# Designing a minibinder for a bacterial Ig-like domain

The target is a bacterial Ig-like domain-containing protein from Porticoccus sp.

Target sequence: MTASAGTTTTTIDKRSGTLNNLQVWEKITVFSIISGDTTGAATVLLNGIIQKIIVKITDFTTGDGSVDVSLTDNGDNTIFSVTNLADPATHVFSVSESIASEVNIILGFTDPTAAETVTVTLRGI

Starting binder: SRFYRRIDRLWEEDDREFDRILERYLRQMKEIERRHEEAGGGPSREEVRAEAERAAQEFQEELNRNADRFMERFREIEEEYEEEEEEEQQ

Predicted starting complex, target first:
């Protein structure tokens, strides 16, 4: 668990096989959020090319959602950033980011009124 | 091909199982907060967080077991395909 005192995270890895020289991997990080939390952070290790970022958000608040997601590398370079993601929803982003190091996942959100989750899945080759 | 269809189905099944595990965990989290409210303004966010962290351990174990099952099934499908490919090359 790499969460700060403000959130709890759970990370799992999945790797598919090597059939026809194709390898596909996923790294899934679940951010467990309680009412009043405003941020979340996790660090994951990656070696490959991120091709999909999938953000699944449970039902945070009334009105428009306000979950922000950014990814930075070990040099503090922003490799992905989106703001004001709607909830409840699953958002899928296609990217092409080569990573050989740590990736920091940083969430910002407003006004969760009950326990909720945000699941960030990084999928690639 | 038949292999990719089986793998697609495996990922779909895995996604559904992941969602079921997550839903149970979220219900558990909401129940922890509900009990906190019933205590009449009792335990703080820190206390709710501590209880949630214990639940998170069980959640992690379930997710690990699910991931292990996925990888075992994936390996089985790969082995069947490799056997079929060898037979076709003979």
């Amino acid at each position: 668990m790499t969460a700060s005192a403000g959130t709890t995270t759970t990370t799992i890895d999945k790797r598919s096989g090597t059939l026809n020289n194709l390898q596909v991997w996923e790294k899934i990080t679940v951010f467990s959020i309680i009412s009043g939390d405003t941020t979340g952070a996790a660090t994951v290790l990656l070696n490959g090319i991120i091709q999909k970022i999938i953000v699944k958000i449970t039902d945070f608040t009334t009105g428009d959602g306000s979950v922000d997601v950014s990814l930075t590398d070990n040099g503090d370079n922003t490799i992905f950033s989106v703001t004001n993601l709607a909830d409840p929803a699953t958002h899928v982003f296609s990217v092409s980011e080569s990573i050989a190091s740590e990736v920091n996942i940083i969430l910002g959100f407003t006004d969760p009124t009950a326990a909720e989750t945000v699941t960030v899945t990084l999928r690639g080759i | 091909s038949r292999f990719y269809r089986r793998i697609d189905r495996l990922w779909e099944e895995d996604d559904r199982e992941f969602d079921r595990i997550l839903e149970r965990y979220l219900r558990q989290m909401k129940e922890i907060e509900r009990r906190h409210e019933e205590a009449g303004g009792g335990p703080s966010r820190e206390e709710v967080r501590a209880e949630a962290e214990r639940a998170a351990q069980e959640f992690q174990e379930e997710l690990n077991r699910n991931a292990d099952r996925f990888m075992e099934r994936f390996r089985e499908i790969e082995e069947e395909y490799e056997e079929e490919e060898e037979e076709e090359q003979q």

All structures and binding effects here are predictions from modelled interfaces, not measurements.

## F18L + D19E + R45E + L63M

Problem: How does the starting binder, our first parent sequence, respond to these swaps?

Solution: The modelled interface deteriorates sharply. On binder helix 1, L18 keeps target I28 but loses V30 and T119, while E19 gives up the salt bridge to target K56. On helix 2, M63 still meets target I12, but charge reversal at 45 removes bonds to target S35 and D37. The binder also shifts position.

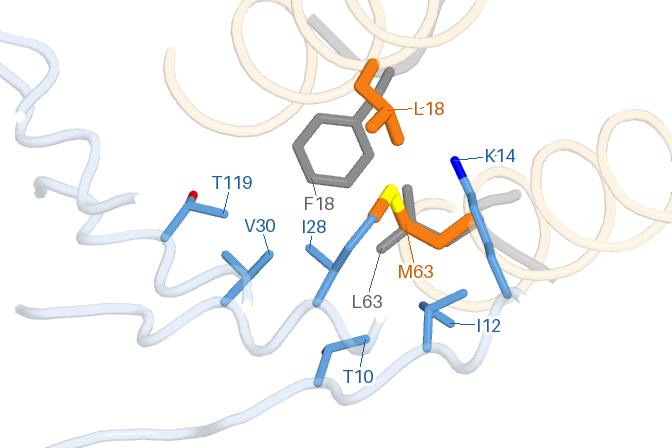
F18L and L63M near target I12, I28, V30 and T119, with old side chains gray, new ones orange and target residues blue. Throughout, dashed lines are the polar contacts of just the one model drawn; only those that persist from model to model count as bonds in the text.

## W11H + E33L + E78H

Problem: What do two histidines and a leucine do?

Solution: The variant is far less likely to bind, by the model. It cannot be placed reliably, so its contacts are unknown. In the parent sequence, W11 rests against target E26, and E33 hydrogen-bonds to target S35 and A115, which leucine's side chain cannot do.

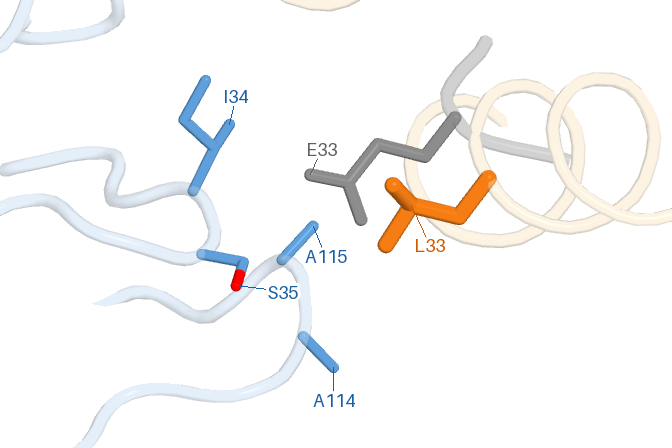
E33L beside target S35, A114 and A115.

## F3L + W11R + M29W + E33L

Problem: What happens when helix 1 takes all four swaps?

Solution: The variant underperforms in silico. W29 adds contacts with target I33 and I34, but L33 loses the glutamate's hydrogen bonds and L3 leaves target L19. R11 puts positive charge near target R123, probably causing repulsion.

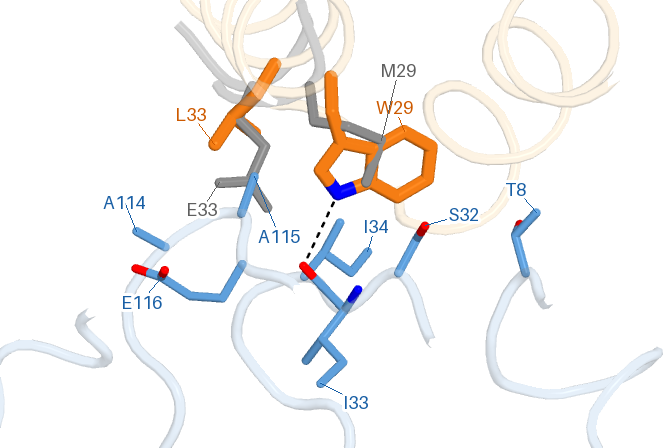
M29W and E33L near target S32, I33, I34 and A115.

## D14S + M29I + E37K + F59L

Problem: How does this mix of polar and hydrophobic swaps fare?

Solution: The modelled interface improves, and this becomes the parent sequence. S14 hydrogen-bonds to target K14, whose salt bridge passes to binder D15. I29 keeps target A115 but releases S32, K37 grazes the target, and L59 touches less than phenylalanine did. The contacts do not clearly explain the gain.

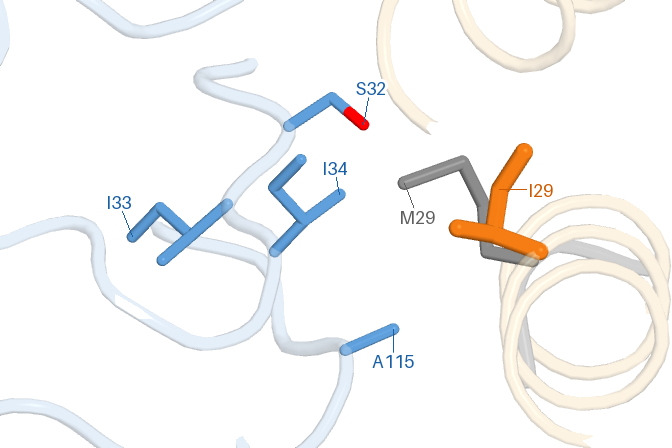
M29I near target S32 and A115.

## D19E + E33A + N64E

Problem: What follows from rearranging the binder's acidic groups?

Solution: The variant is less likely to bind, by the model. A33 loses the hydrogen bonds to target S35 and A115. E19 keeps its charge but not its salt bridge to target K56, suggesting that length matters there. Position 64 had little contact to lose.

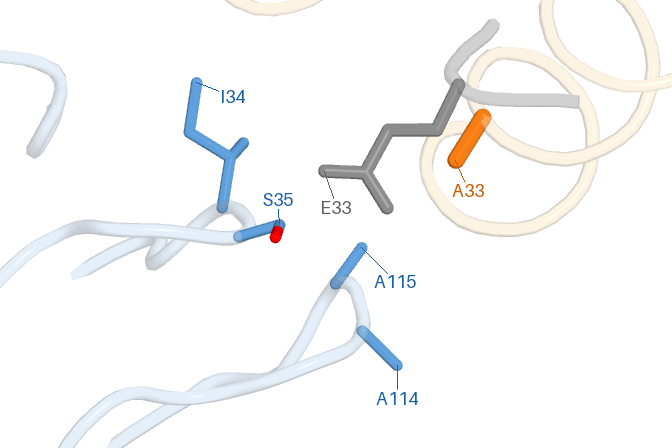
E33A beside target S35, A114 and A115.

## K37Y + E53R + A67M

Problem: What do three larger side chains bring?

Solution: In silico, the variant underperforms. Y37 gains a hydrogen bond to target S35 and M67 settles against target I12. However, R53 loses target T8, and binder Q60 loses its bond to the backbone of target T11. Those losses may outweigh the additions.

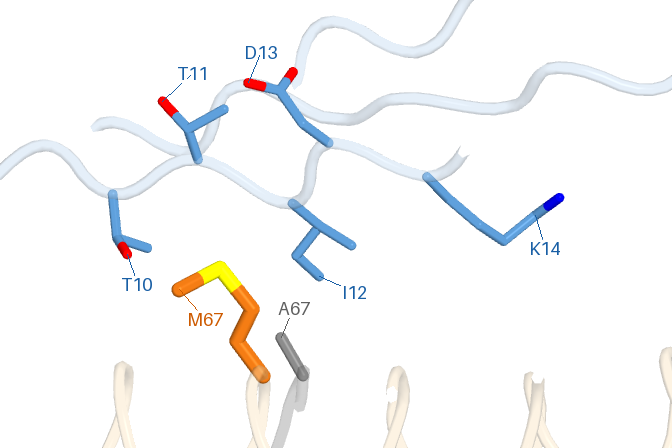
A67M near target I12, D13 and K14.

## Y25H + K30R + E33A

Problem: How do these helix 1 swaps combine?

Solution: The modelled interface is essentially level, and the parent sequence stays. H25 preserves the hydrogen bond to target S32. R30 keeps lysine's bonds to target A115 and E116 and adds packing against A115, perhaps offsetting the bonds that A33 cannot make.

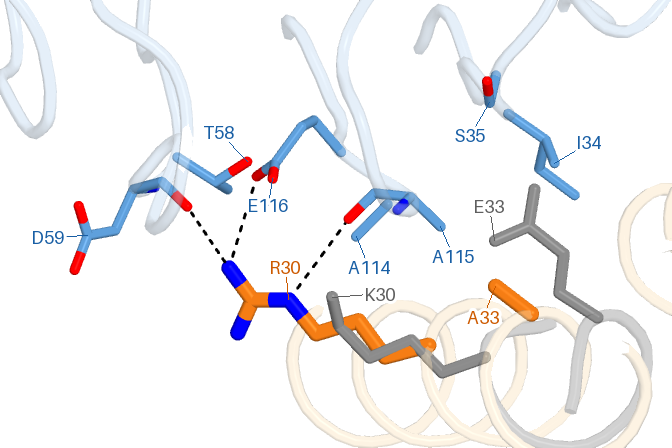
K30R and E33A near target S35, A115 and E116.

## F18W + L26N + K30V + L59Y

Problem: What comes of two new aromatics, an amide and a valine?

Solution: The variant underperforms badly in silico. W18 keeps phenylalanine's partners and Y59 reaches target V30. N26, though, trades packing against target T58, A115 and E116 for a hydrogen bond to T58, while V30 on the binder loses lysine's bonds to A115 and E116. Stripping this patch is a plausible cause.

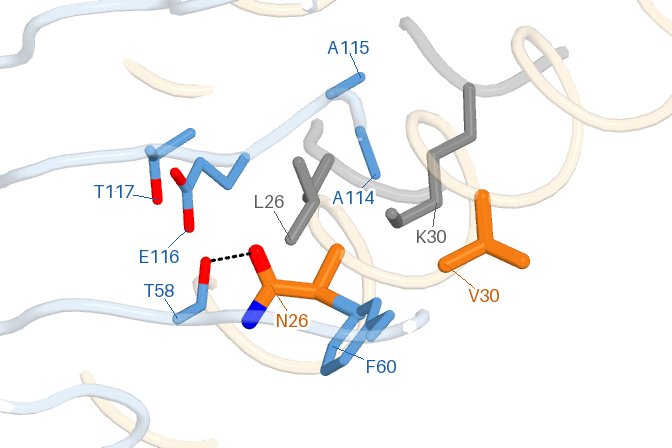
L26N and K30V near target T58, A115 and E116.

## Y25S + R49K + A56L + F70Q

Problem: How does the binder take one helix 1 swap and three on helix 2?

Solution: It is much less likely to bind, by the model. S25 is apparently too short to reach target S32. K49 keeps the salt bridge to target D37 but loses the backbone bond to G6. Q70 loses target S16, while L56 gains target T7.

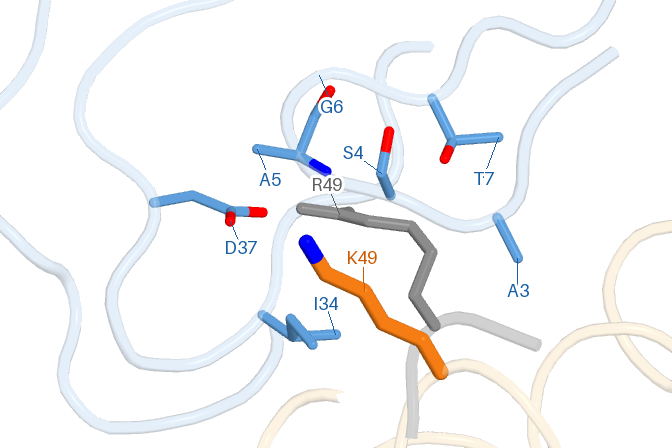
R49K near target A3, G6, I34 and D37.

## D15E + E33W + E53H + Q60V

Problem: What if four polar contact residues change together?

Solution: The modelled interface deteriorates severely, with no dependable binding arrangement to inspect. In the parent sequence, D15 pairs with target K14, E53 meets T8, and Q60 bonds to T11. Tryptophan also cannot reproduce E33's hydrogen-bond network, but no single swap can be blamed.

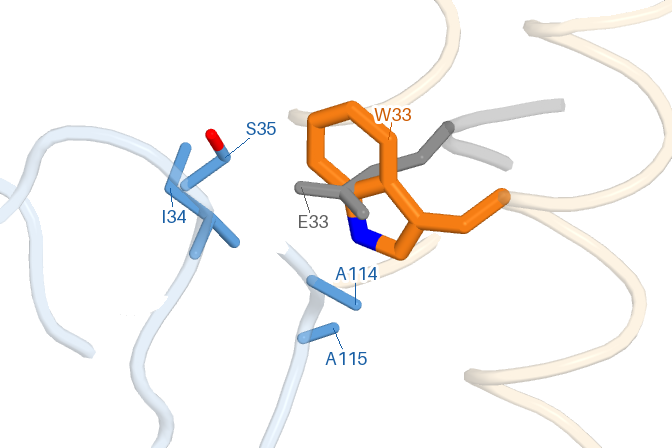
E33W beside target S35, A114 and A115.

## S14A + L22S + E53M + E78Q

Problem: What is the effect of two smaller side chains and two fewer charges?

Solution: The variant heavily underperforms in silico, and the binder moves. A14 cannot hydrogen-bond to target K14, S22 abandons hydrophobic contact with target V30, and M53 leaves target T8. Q78 bonds to target S16 instead of the T18 backbone.

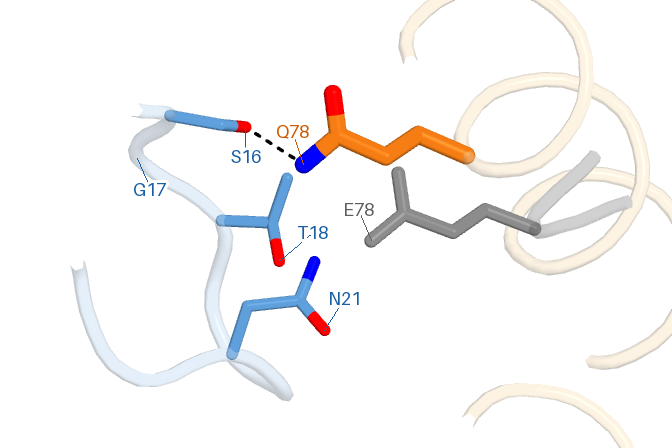
E78Q near target S16, G17 and T18.

## E33R + Q60G + L63S + E78K

Problem: How do two charge reversals and two truncations play out?

Solution: Binding is far less likely, by the model. The binder repositions, and R33 pairs with target E116 instead of bonding to S35 and A115. G60, S63 and K78 lose their holds on target T10, T11, I12, G17 and T18, loosening helix 2.

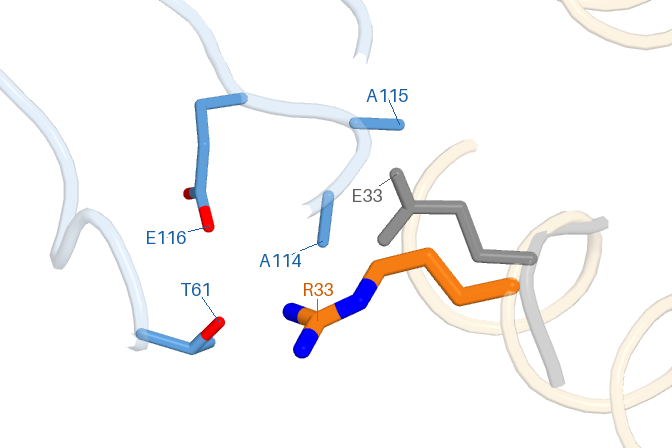
E33R near target A114, A115 and E116, with the old binder overlaid on the new pose.

## L22F + Y25E + F74L

Problem: What happens when the binder's aromatic rings are redistributed?

Solution: The modelled interface deteriorates markedly. F22 trades target V30 for T58, T117 and T119, and its bulk may contribute to the binder's changed position. E25 loses target S32, and L74 keeps target S16 but not G17.

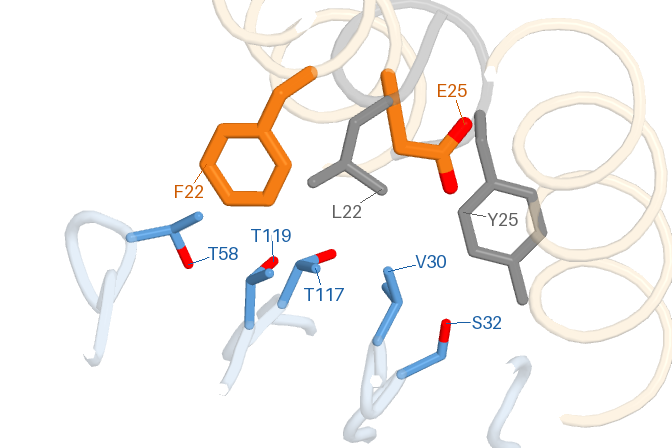
L22F and Y25E near target V30, S32, T58, T117 and T119.

## F18V + Y25H + P43V

Problem: Where do two valines and a histidine lead?

Solution: The variant outperforms in silico and becomes the parent sequence. V18 keeps target I28 but releases T119, H25 retains the bond to target S32, and V43, in the binder's loop, makes no lasting contact. Binder D15 switches from target K14 to R123, while K30 and E33 gain packing against target A115 and S35, respectively. Better seating may explain the gain, though no swap is isolated.

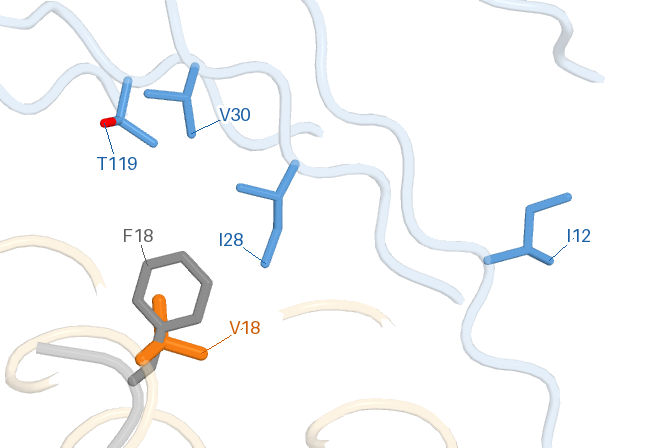
F18V near target I28, V30 and T119.

## F3D + E33A + L59F

Problem: How do an aspartate, an alanine and a restored phenylalanine fare?

Solution: The variant is far less likely to bind, by the model. F59 adds target T10 to its V30 contact, and position 3 had only a marginal contact. A33's missing hydrogen bonds are the clearest loss, although an earlier variant tolerated that alongside K30R.

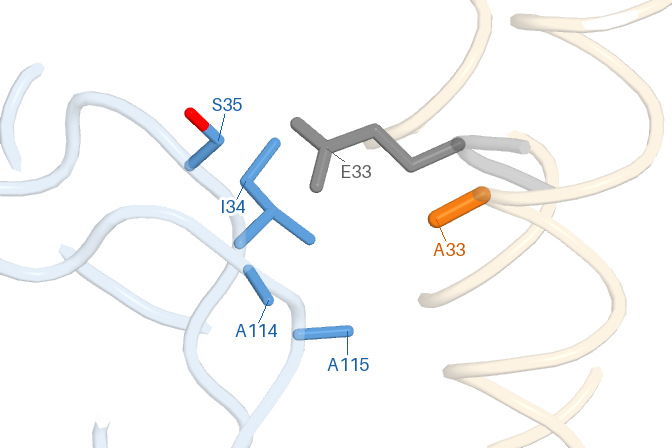
E33A beside target S35, A114 and A115.

## L26H + I29L + N64S

Problem: What do a new histidine and two conservative swaps change?

Solution: The variant performs about equally in silico, so the parent sequence stays. H26 keeps contact with target T58 and E116 and adds a hydrogen bond to E116. L29 moves from target A115 to S32, and S64 remains peripheral. Binder K30 and E33 lose some packing, perhaps cancelling any gain.

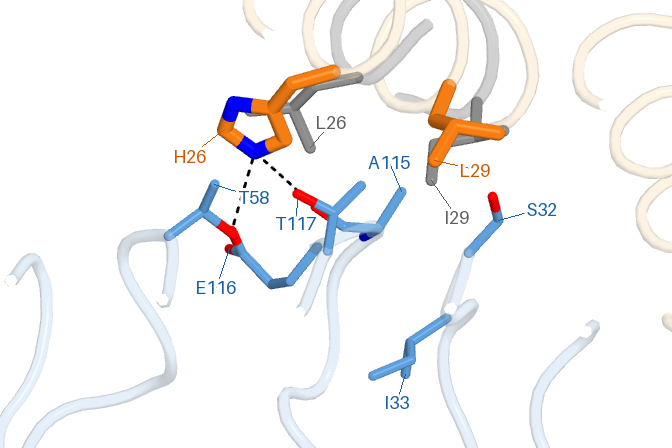
L26H and I29L near target S32, T58, A115 and E116.

## What this target wants

The best design carries D14S + M29I + E37K + F59L and F18V + Y25H + P43V. It outperforms the start in silico, with a confidently modelled interface.

Final binder: SRFYRRIDRLWEESDREVDRILERHLRQIKEIERRHKEAGGGVSREEVRAEAERAAQELQEELNRNADRFMERFREIEEEYEEEEEEEQQ

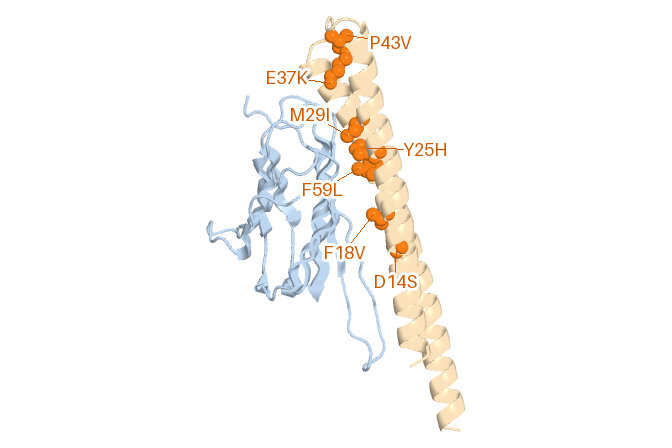
The final complex, with the target pale blue, the binder pale orange and changed side chains as orange spheres.

Since swaps always came in groups, individual preferences are inferences. On binder helix 1, the predictions favor glutamate at 33 for target S35 and A115, lysine or arginine at 30 for A115 and E116, and aspartate at 19 for K56. Position 25 suits histidine or tyrosine, which reach target S32. W11, V18, L22, L26 and I29 supply packing, with histidine apparently tolerated at 26 and leucine at 29.

On helix 2, the predictions favor arginines at 45 and 49 facing target D37, supported by V48 against target I34, L59 against V30, and F70 and F74 along the loop at R15 and S16.

They disfavor positive charge near target R123, stripping the contacts at binder positions 22, 25, 26 or 30, and replacing E33 without compensation. Extra bulk is no dependable route to a better predicted interface: both improvements include replacing a phenylalanine with something smaller.